The starting design is a helical minibinder of 94 residues, modelled against a winged helix-turn-helix transcriptional regulator from Micromonospora.

Target: MNTDVDPTDSGPHIDSAVDTLRLIAHPLRIRILLHLRKADACVTDLSAALRIPPPHVSHQLRHLRHAHLVRRYRDGSRMNYALAGDLAASLVDDVLRYCRHHFDRTPRPAADPDEASGSMPTALTSDGPASATRRCEAH

Starting design: LSPEERREALENLRYIEENIDFFIEEAEEELEEPGLSEEDAAKLRRYIEILRDVRETGGLLEYLREAMRRYGEPFGGFSSDMGAYIFKLARALQ

Modelled complex:
């Protein structure tokens, strides 16, 4: 039996895959995932590290939790957040590996920090050098 | 607080107020998660009650200022990052 899903039977899986990809294709969510790949963090820590106000971080974390990419656990009076498990960590690693292999392998000064005049809320203002990557344009 | 920091603090409180149902749901979900002591659960329920009152009347900043005036430091006992953050903003905006 092939490991591939039969395309004629895969409607719900395709929709779920699209929804998952759409959720990840958000600059703030990617920045959160990348931070959590390195270290667990509470809302306040993420807010400071990413320069995103705490209420907005909390909102993005809920999206990621409901998509099973992030989990939380209690640490004293704080809620800490982490990648949900091995599958979520693998997914983040694969996205990073893909991008490094195809886009960042030989960094060039020709990278325009402002890539398309799309309506990215903070793509033109400095929230962190890495948030201006070309991947942030796909929302 | 500098004028910029004060403006940002007020904007963040307004965002919470404008999205109050989301923050209530988050706190209610946190209350249901295991590992919460009875003391911390009581603090979280108090935070939820405050948010529910604000949902009915608006005025999160006004509510926080009144609570700080009446209770001072005893107010700070929210067992959530958002509750702790809100308390910190209320103290800073005094």
């Amino acid at each position: 039996m092939n490991t591939d899903v039969d395309p004629t039977d895969s409607g719900p899986h395709i929709d779920s895959a699209v929804d998952t990809l759409r959720l990840i294709a958000h600059p703030l969510r990617i920045r959160i995932l990348l931070h959590l790949r390195k270290a667990d963090a509470c809302v306040t820590d993420l807010s400071a590290a990413l320069r995103i106000p705490p209420p907005h971080v909390s909102h993005q974390l809920r999206h990621l939790r409901h998509a099973h990419l992030v989990r939380r656990y209690r640490d004293g009076s704080r809620m800490n957040y982490a990648l949900a498990g091995d599958l979520a960590a693998s997914l983040v690693d694969d996205v990073l590996r893909y991008c490094r292999h195809h886009f960042d392998r030989t960094p060039r000064p020709a990278a325009d920090p402002d890539e398309a005049s799309g309506s990215m809320p903070t793509a033109l203002t400095s929230d962190g050098p890495a948030s201006a990557t070309r991947r942030c344009e796909a929302h | 607080l500098s004028p910029e920091e004060r403006r940002e603090a007020l904007e963040n409180l307004r965002y919470i107020e404008e999205n109050i149902d989301f923050f209530i749901e988050e706190a209610e979900e946190e209350l249901e998660e295991p590992g919460l002591s009875e003391e911390d659960a009581a603090k979280l329920r108090r935070y939820i009650e405050i948010l529910r009152d604000v949902r009915e009347t608006g005025g999160l900043l006004e509510y926080l200022r009144e609570a700080m005036r009446r209770y001072g430091e005893p107010f700070g006992g929210f067992s959530s990052d958002m509750g702790a953050y809100i308390f910190k903003l209320a103290r800073a905006l005094q």

The binder lays its first helix along a helix of the target. Binder residues Asn12, Tyr15, Ile16 and Phe23, with Met82 and Tyr85 from the fourth helix, gather around the target's Pro53, Pro54 and Pro55, while the binder's Phe22 rests against Ser58, His59 and Arg62. Farther along, binder residues Glu25, Glu26, Glu29, Glu30 and Glu33 face the target's Arg62, Arg65, Arg72 and Arg74. All structures here are predictions, and every effect on binding is judged from a model's assessment of the interface, without any measurement.

The first trial is E33Y, in the loop after the binder's first helix, where Glu33 forms a salt bridge with the target's Arg72. The variant is a better predicted binder and becomes the best design so far. Tyr33 lies against the target's Arg72, Tyr73, Arg74 and Met79 and makes a backbone hydrogen bond to Arg74, as the binder's Pro34 now does too. Binder Glu29 takes up the pairing with Arg72. The ring probably helps by covering a strand surface that glutamate reached only in part.

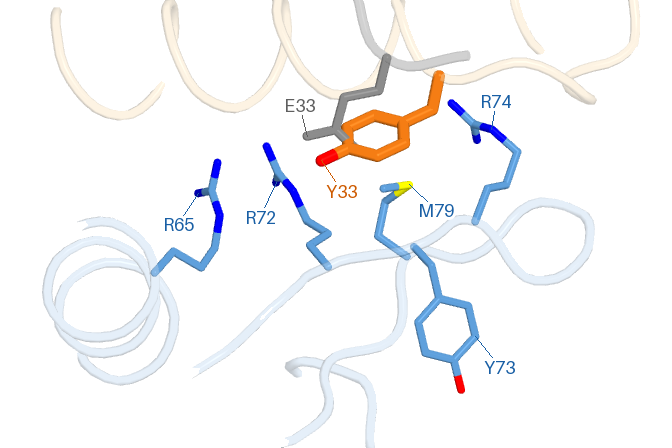
E33Y beside target Arg72, Tyr73, Arg74 and Met79, with the old side chain gray, the new one orange and target residues blue. Only one of the repeated predictions is pictured each time, with dashes for its possible hydrogen bonds; the description keeps to bonds found in a majority of the models.

With Tyr33 carried forward, E25M replaces a first-helix glutamate that pairs with the target's Arg62. The ranking is about the same, and Glu25 stays. Methionine still touches Arg62, so either that contact compensates or the salt bridge contributes little.

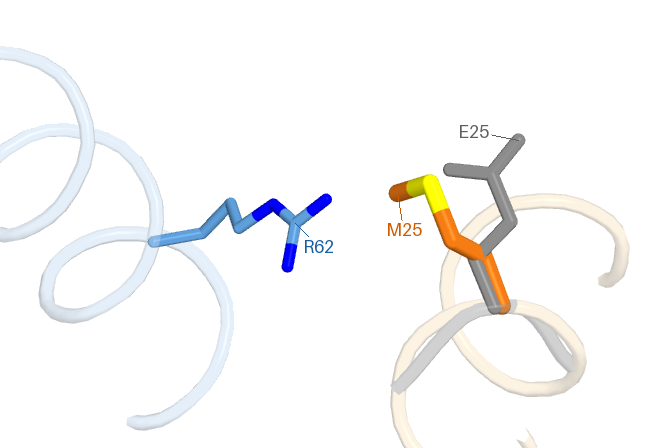
E25M beside target Arg62.

The next trial combines Y33E, P34E, G59D and E62R. Binder Tyr33 covers the target's strands and Pro34 hydrogen-bonds to Arg74, while binder Gly59 and Glu62 make no lasting contact. The calculation disfavors this variant. Glu33 recovers its salt bridge to Arg72, but neither it nor Glu34 keeps a backbone bond to Arg74, and the other new residues stay off the target. Losing the ring is a likely cause, though the mutations cannot be separated.

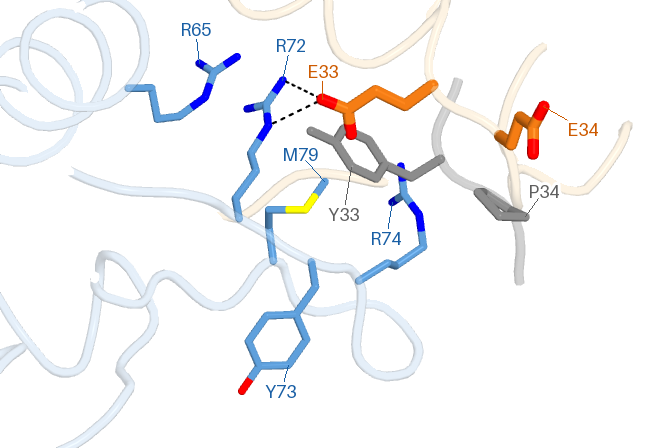
Y33E and P34E near target Arg72, Tyr73, Arg74 and Met79.

Y15F, Y33D, L36V and E66K are also tried together. Binder Tyr15 hydrogen-bonds to the target's His59, Tyr33 and Leu36 both touch Arg74, and Glu66 lies outside the interface. This design ranks lower. Phe15 keeps the ring contacts without the hydrogen bond, Val36 still reaches Arg74, and Asp33 trades broad coverage for a salt bridge to Arg74. Either tyrosine's loss could contribute.

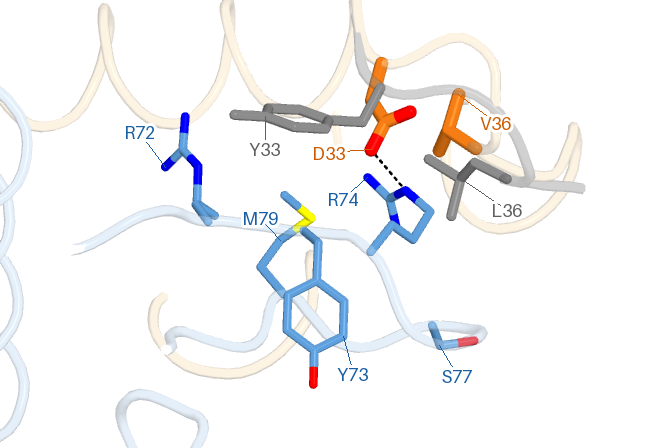
Y33D and L36V near target Arg72, Tyr73, Arg74, Ser77 and Met79.

D53S changes an aspartate in the binder's second helix that has no stable target contact. Predicted binding is essentially unchanged, and the mutation is not kept. Serine makes no contact either, which would explain the indifference.

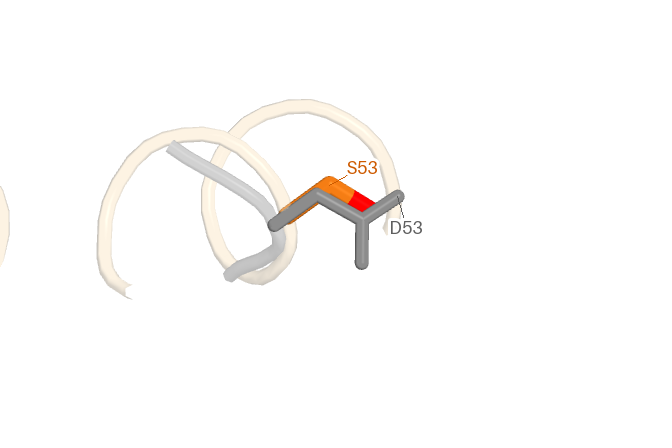
D53S, with no target residue near enough to draw.

In the trial of N19K, E26K, E30I and Y85L, the original binder residues span the site. Asn19 touches the target's His59, Glu26 pairs with Arg62, Arg65 and Arg72, Glu30 meets Arg74 and Met79, and Tyr85 leans on Pro54 and Pro55. The result is a far poorer predicted binder, which the model cannot place reliably. A lysine facing arginines is a plausible source of repulsion, but any of the mutations may share the blame.

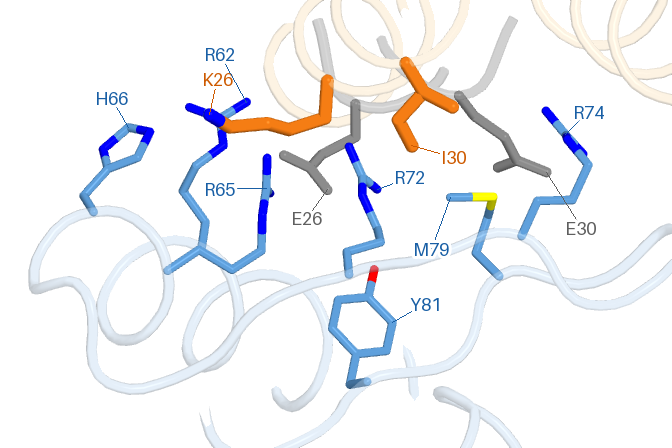
E26K and E30I, overlaid on the earlier design's pose, near target Arg62, Arg65, Arg72, Arg74 and Met79.

E25D, E30L, P34R and G35H alter the binder's first helix and the following loop. Glu25 pairs with the target's Arg62, Glu30 and Pro34 make backbone hydrogen bonds to Arg74, and Gly35 only grazes Arg74 and Gly76. The variant ranks much lower. Asp25 preserves its salt bridge, but Leu30 rests on Arg72 and Met79 without the backbone bond, Arg34 finds no partner, and His35 merely brushes Arg74. Binder Glu26 also loses its pairing with Arg62. Together the changes seem to loosen the hold on the arginines.

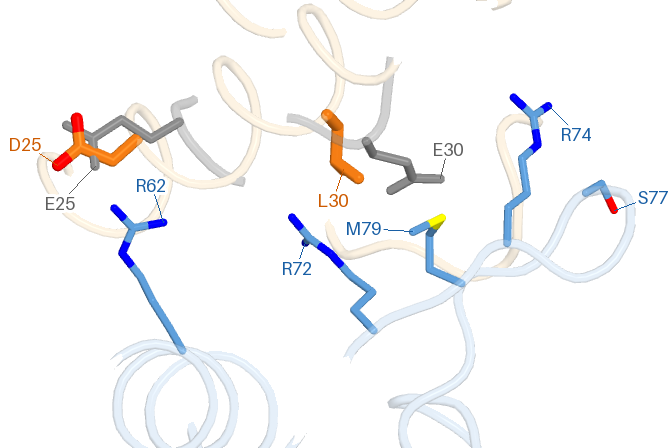
E30L and E25D near target Arg62, Arg72, Arg74 and Met79.

E29Q removes the charge from a binder glutamate paired with the target's Arg65 and Arg72. The calculation shows no real preference, so Glu29 remains. Glutamine hydrogen-bonds to Arg72, suggesting that a neutral polar group suffices here.

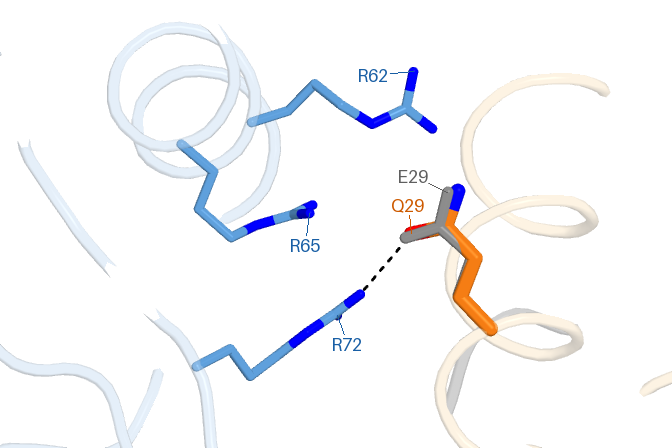
E29Q beside target Arg62, Arg65 and Arg72.

N19H, E29R, E30D and P34R come next, replacing binder residues that touch the target's His59, Arg65, Arg72, Arg74 and Met79. This combination is strongly disfavored. The binder adopts a different pose, in which none of the new residues holds a contact. Adding arginines opposite a positive surface may be responsible, although shortening Glu30 could also matter.

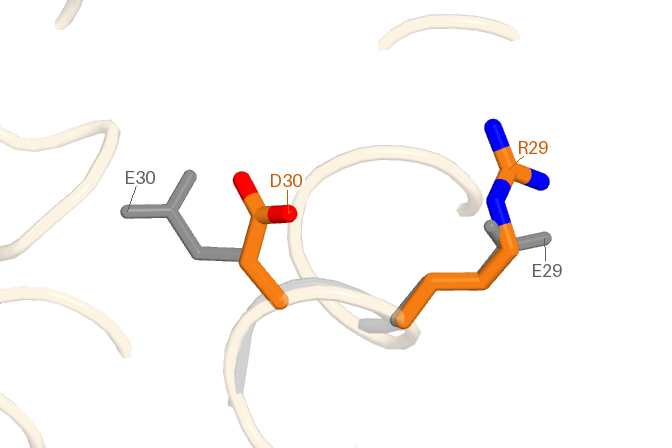
E30D and E29R, with the old binder overlaid on the new pose and no target residue near enough to draw.

Y33D is then tried alone, removing the binder ring that lies across the target's Arg72, Tyr73, Arg74 and Met79. The design ranks far lower. Asp33 forms a salt bridge with Arg74, but the backbone bonds from binder positions 30, 33 and 34 to that residue disappear. Tyrosine thus appears to seat the whole loop, which a complementary charge does not achieve. The contacts leave it unclear why the earlier combination containing Y33D suffered less.

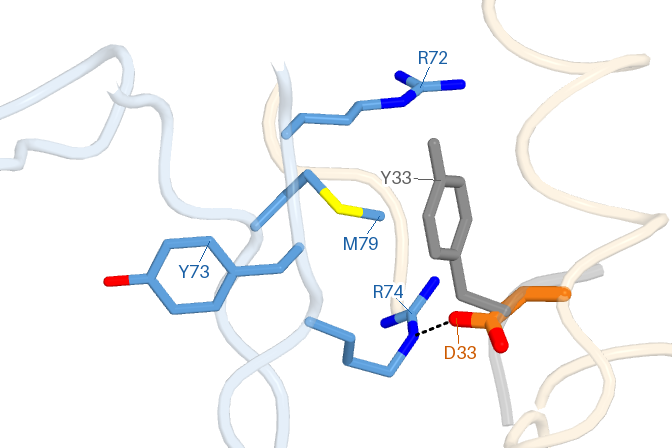
Y33D beside target Arg72, Tyr73, Arg74 and Met79.

N12D puts a charge in the binder's first helix where asparagine touches the target's Pro53. The ranking holds about level, and Asn12 is retained. Aspartate touches Pro55 instead, so this edge of the interface seems to accept either small polar residue.

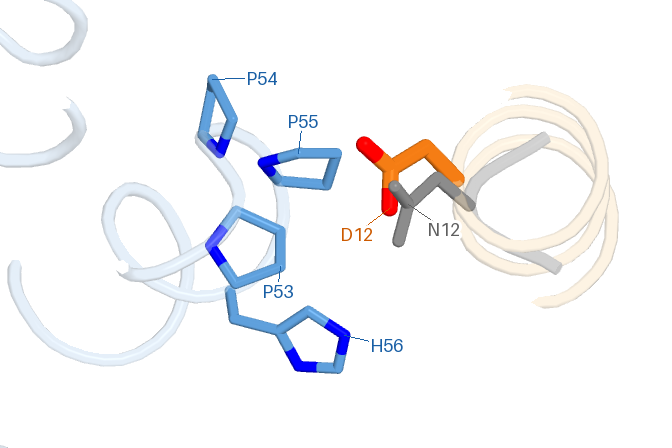
N12D beside target Pro53, Pro54, Pro55 and His56.

N12D returns with Y15D, F22L and E26A. Besides Asn12 at the target's Pro53, this affects binder Tyr15 on Pro55, His56 and His59, Phe22 on Ser58, His59 and Arg62, and Glu26 among the arginines. The variant is a much poorer predicted binder, with no trustworthy placement on the target. Since N12D alone was neutral, the loss of the aromatic rings, of the glutamate, or of both is the likelier cause.

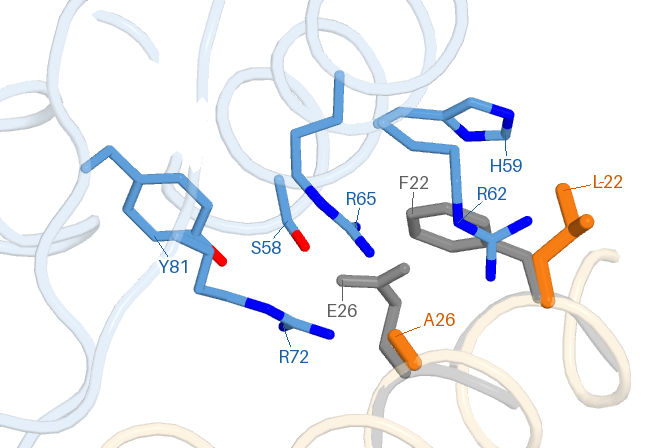
E26A and F22L, overlaid on the earlier design's pose, near target Ser58, His59, Arg62, Arg65 and Arg72.

E30W brings a large ring to the binder position that touches the target's Met79 and makes a backbone bond to Arg74. The calculation strongly disfavors it. Trp30 contacts Arg72 and Met79, but the backbone bond is gone, and binder Glu26 loses its salt bridges to Arg62 and Arg65. Bulk may displace the helix here. Size cannot be the whole explanation, however, since combinations carrying isoleucine, leucine or aspartate at this position also fell sharply.

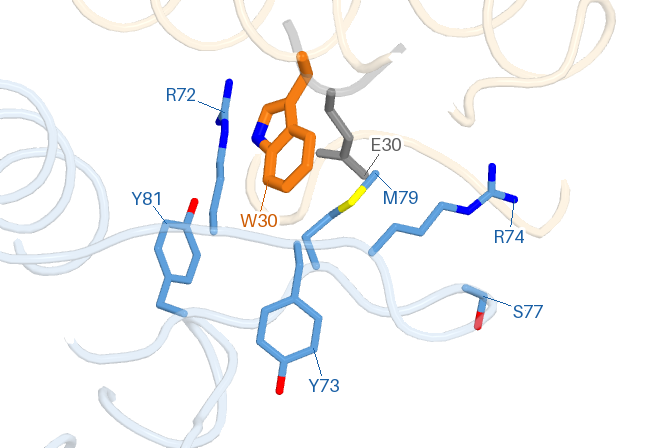
E30W beside target Arg72, Tyr73, Arg74 and Met79.

Another trial combines Y63T and L64A in the binder's third helix, F78L in a loop and A92N in the fourth helix. None of the original residues has a persistent target contact. The variant ranks higher and becomes the best design so far, with all four mutations carried forward. The new residues also stay off the target, so contacts do not explain the gain. An effect on the binder's own packing is possible, but no single mutation can be credited.

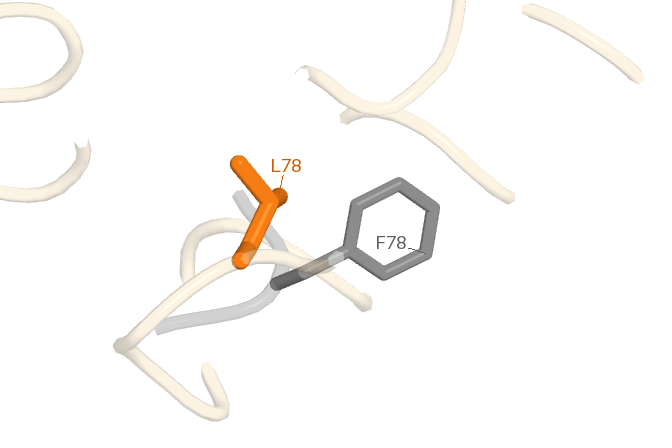
F78L, with no target residue near enough to draw.

On this new background, Y33D again replaces the binder tyrosine covering the target's strands. Once more it gives a far poorer predicted binder. Asp33 pairs with Arg74 while the backbone bonds at binder positions 30, 33 and 34 are lost, supporting the idea that the ring positions the loop.

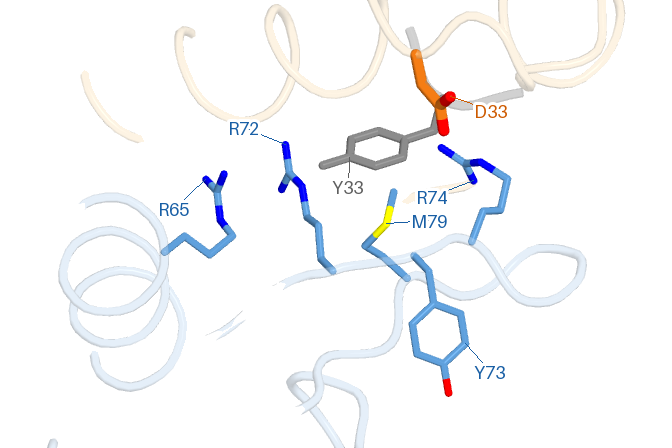
Y33D near target Arg65, Arg72, Tyr73, Arg74 and Met79.

E26Q neutralizes the binder glutamate that bridges the target's Arg62, Arg65 and Arg72. The design ranks far lower. Gln26 is left with a hydrogen bond to Ser58. Because glutamine has nearly the same shape as glutamate, the charge is probably what matters, consistent with the drops for combinations containing lysine or alanine here. The same substitution at Glu29 was tolerated, so neighboring salt bridges need not be equally valuable.

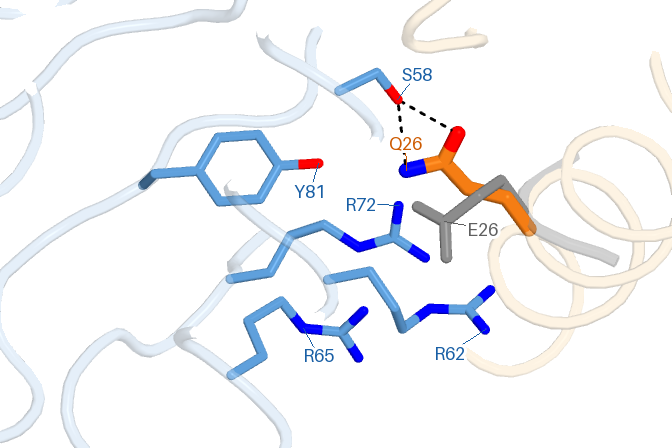
E26Q beside target Ser58, Arg62, Arg65 and Arg72.

L36D places an acid in the binder's loop where leucine rests against the target's Arg74. It is disfavored by the calculation. Asp36 forms no lasting contact, and binder Pro34 loses its backbone bond to Arg74, although Ser79 and Asp81 gain contacts elsewhere. Nonpolar contact with the arginine's long side chain probably helps steady the loop.

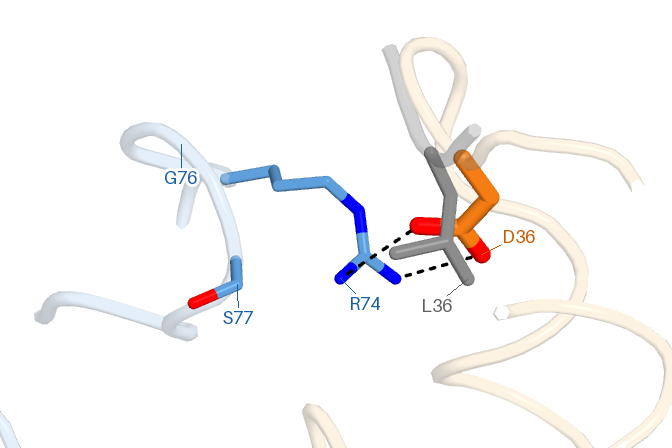
L36D beside target Arg74, Gly76 and Ser77.

The best design overall carries E33Y, Y63T, L64A, F78L and A92N. It is a far better predicted binder than the start, and its interface is modelled with confidence.

Final design: LSPEERREALENLRYIEENIDFFIEEAEEELEYPGLSEEDAAKLRRYIEILRDVRETGGLLETAREAMRRYGEPFGGLSSDMGAYIFKLARNLQ

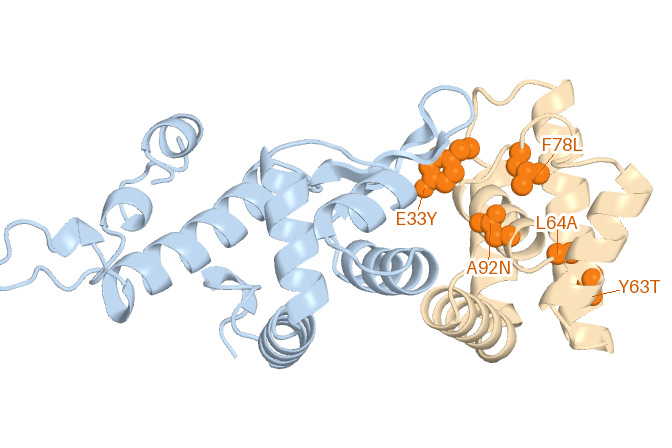
The final complex, with the target pale blue, the binder pale orange and side chains that differ from the start shown as orange spheres.

For this target, the predictions favor a negative charge at binder position 26, amid Arg62, Arg65 and Arg72. They also favor a binder loop seated along the target's strands, with glutamate at 30 just before it, tyrosine at 33 and a nonpolar residue such as leucine at 36, preserving the backbone bonds to Arg74. Binder Tyr15, Phe22, Met82 and Tyr85 cover the target's prolines and the adjoining helix, though none was tested alone. Positions 12, 25 and 29 appear more forgiving. The calculations argue against neutralizing Glu26, putting tryptophan at 30 or putting aspartate at 33 or 36, and, less directly, against adding positive residues opposite the arginines. Even on this positive surface, an acid is favored only at particular positions.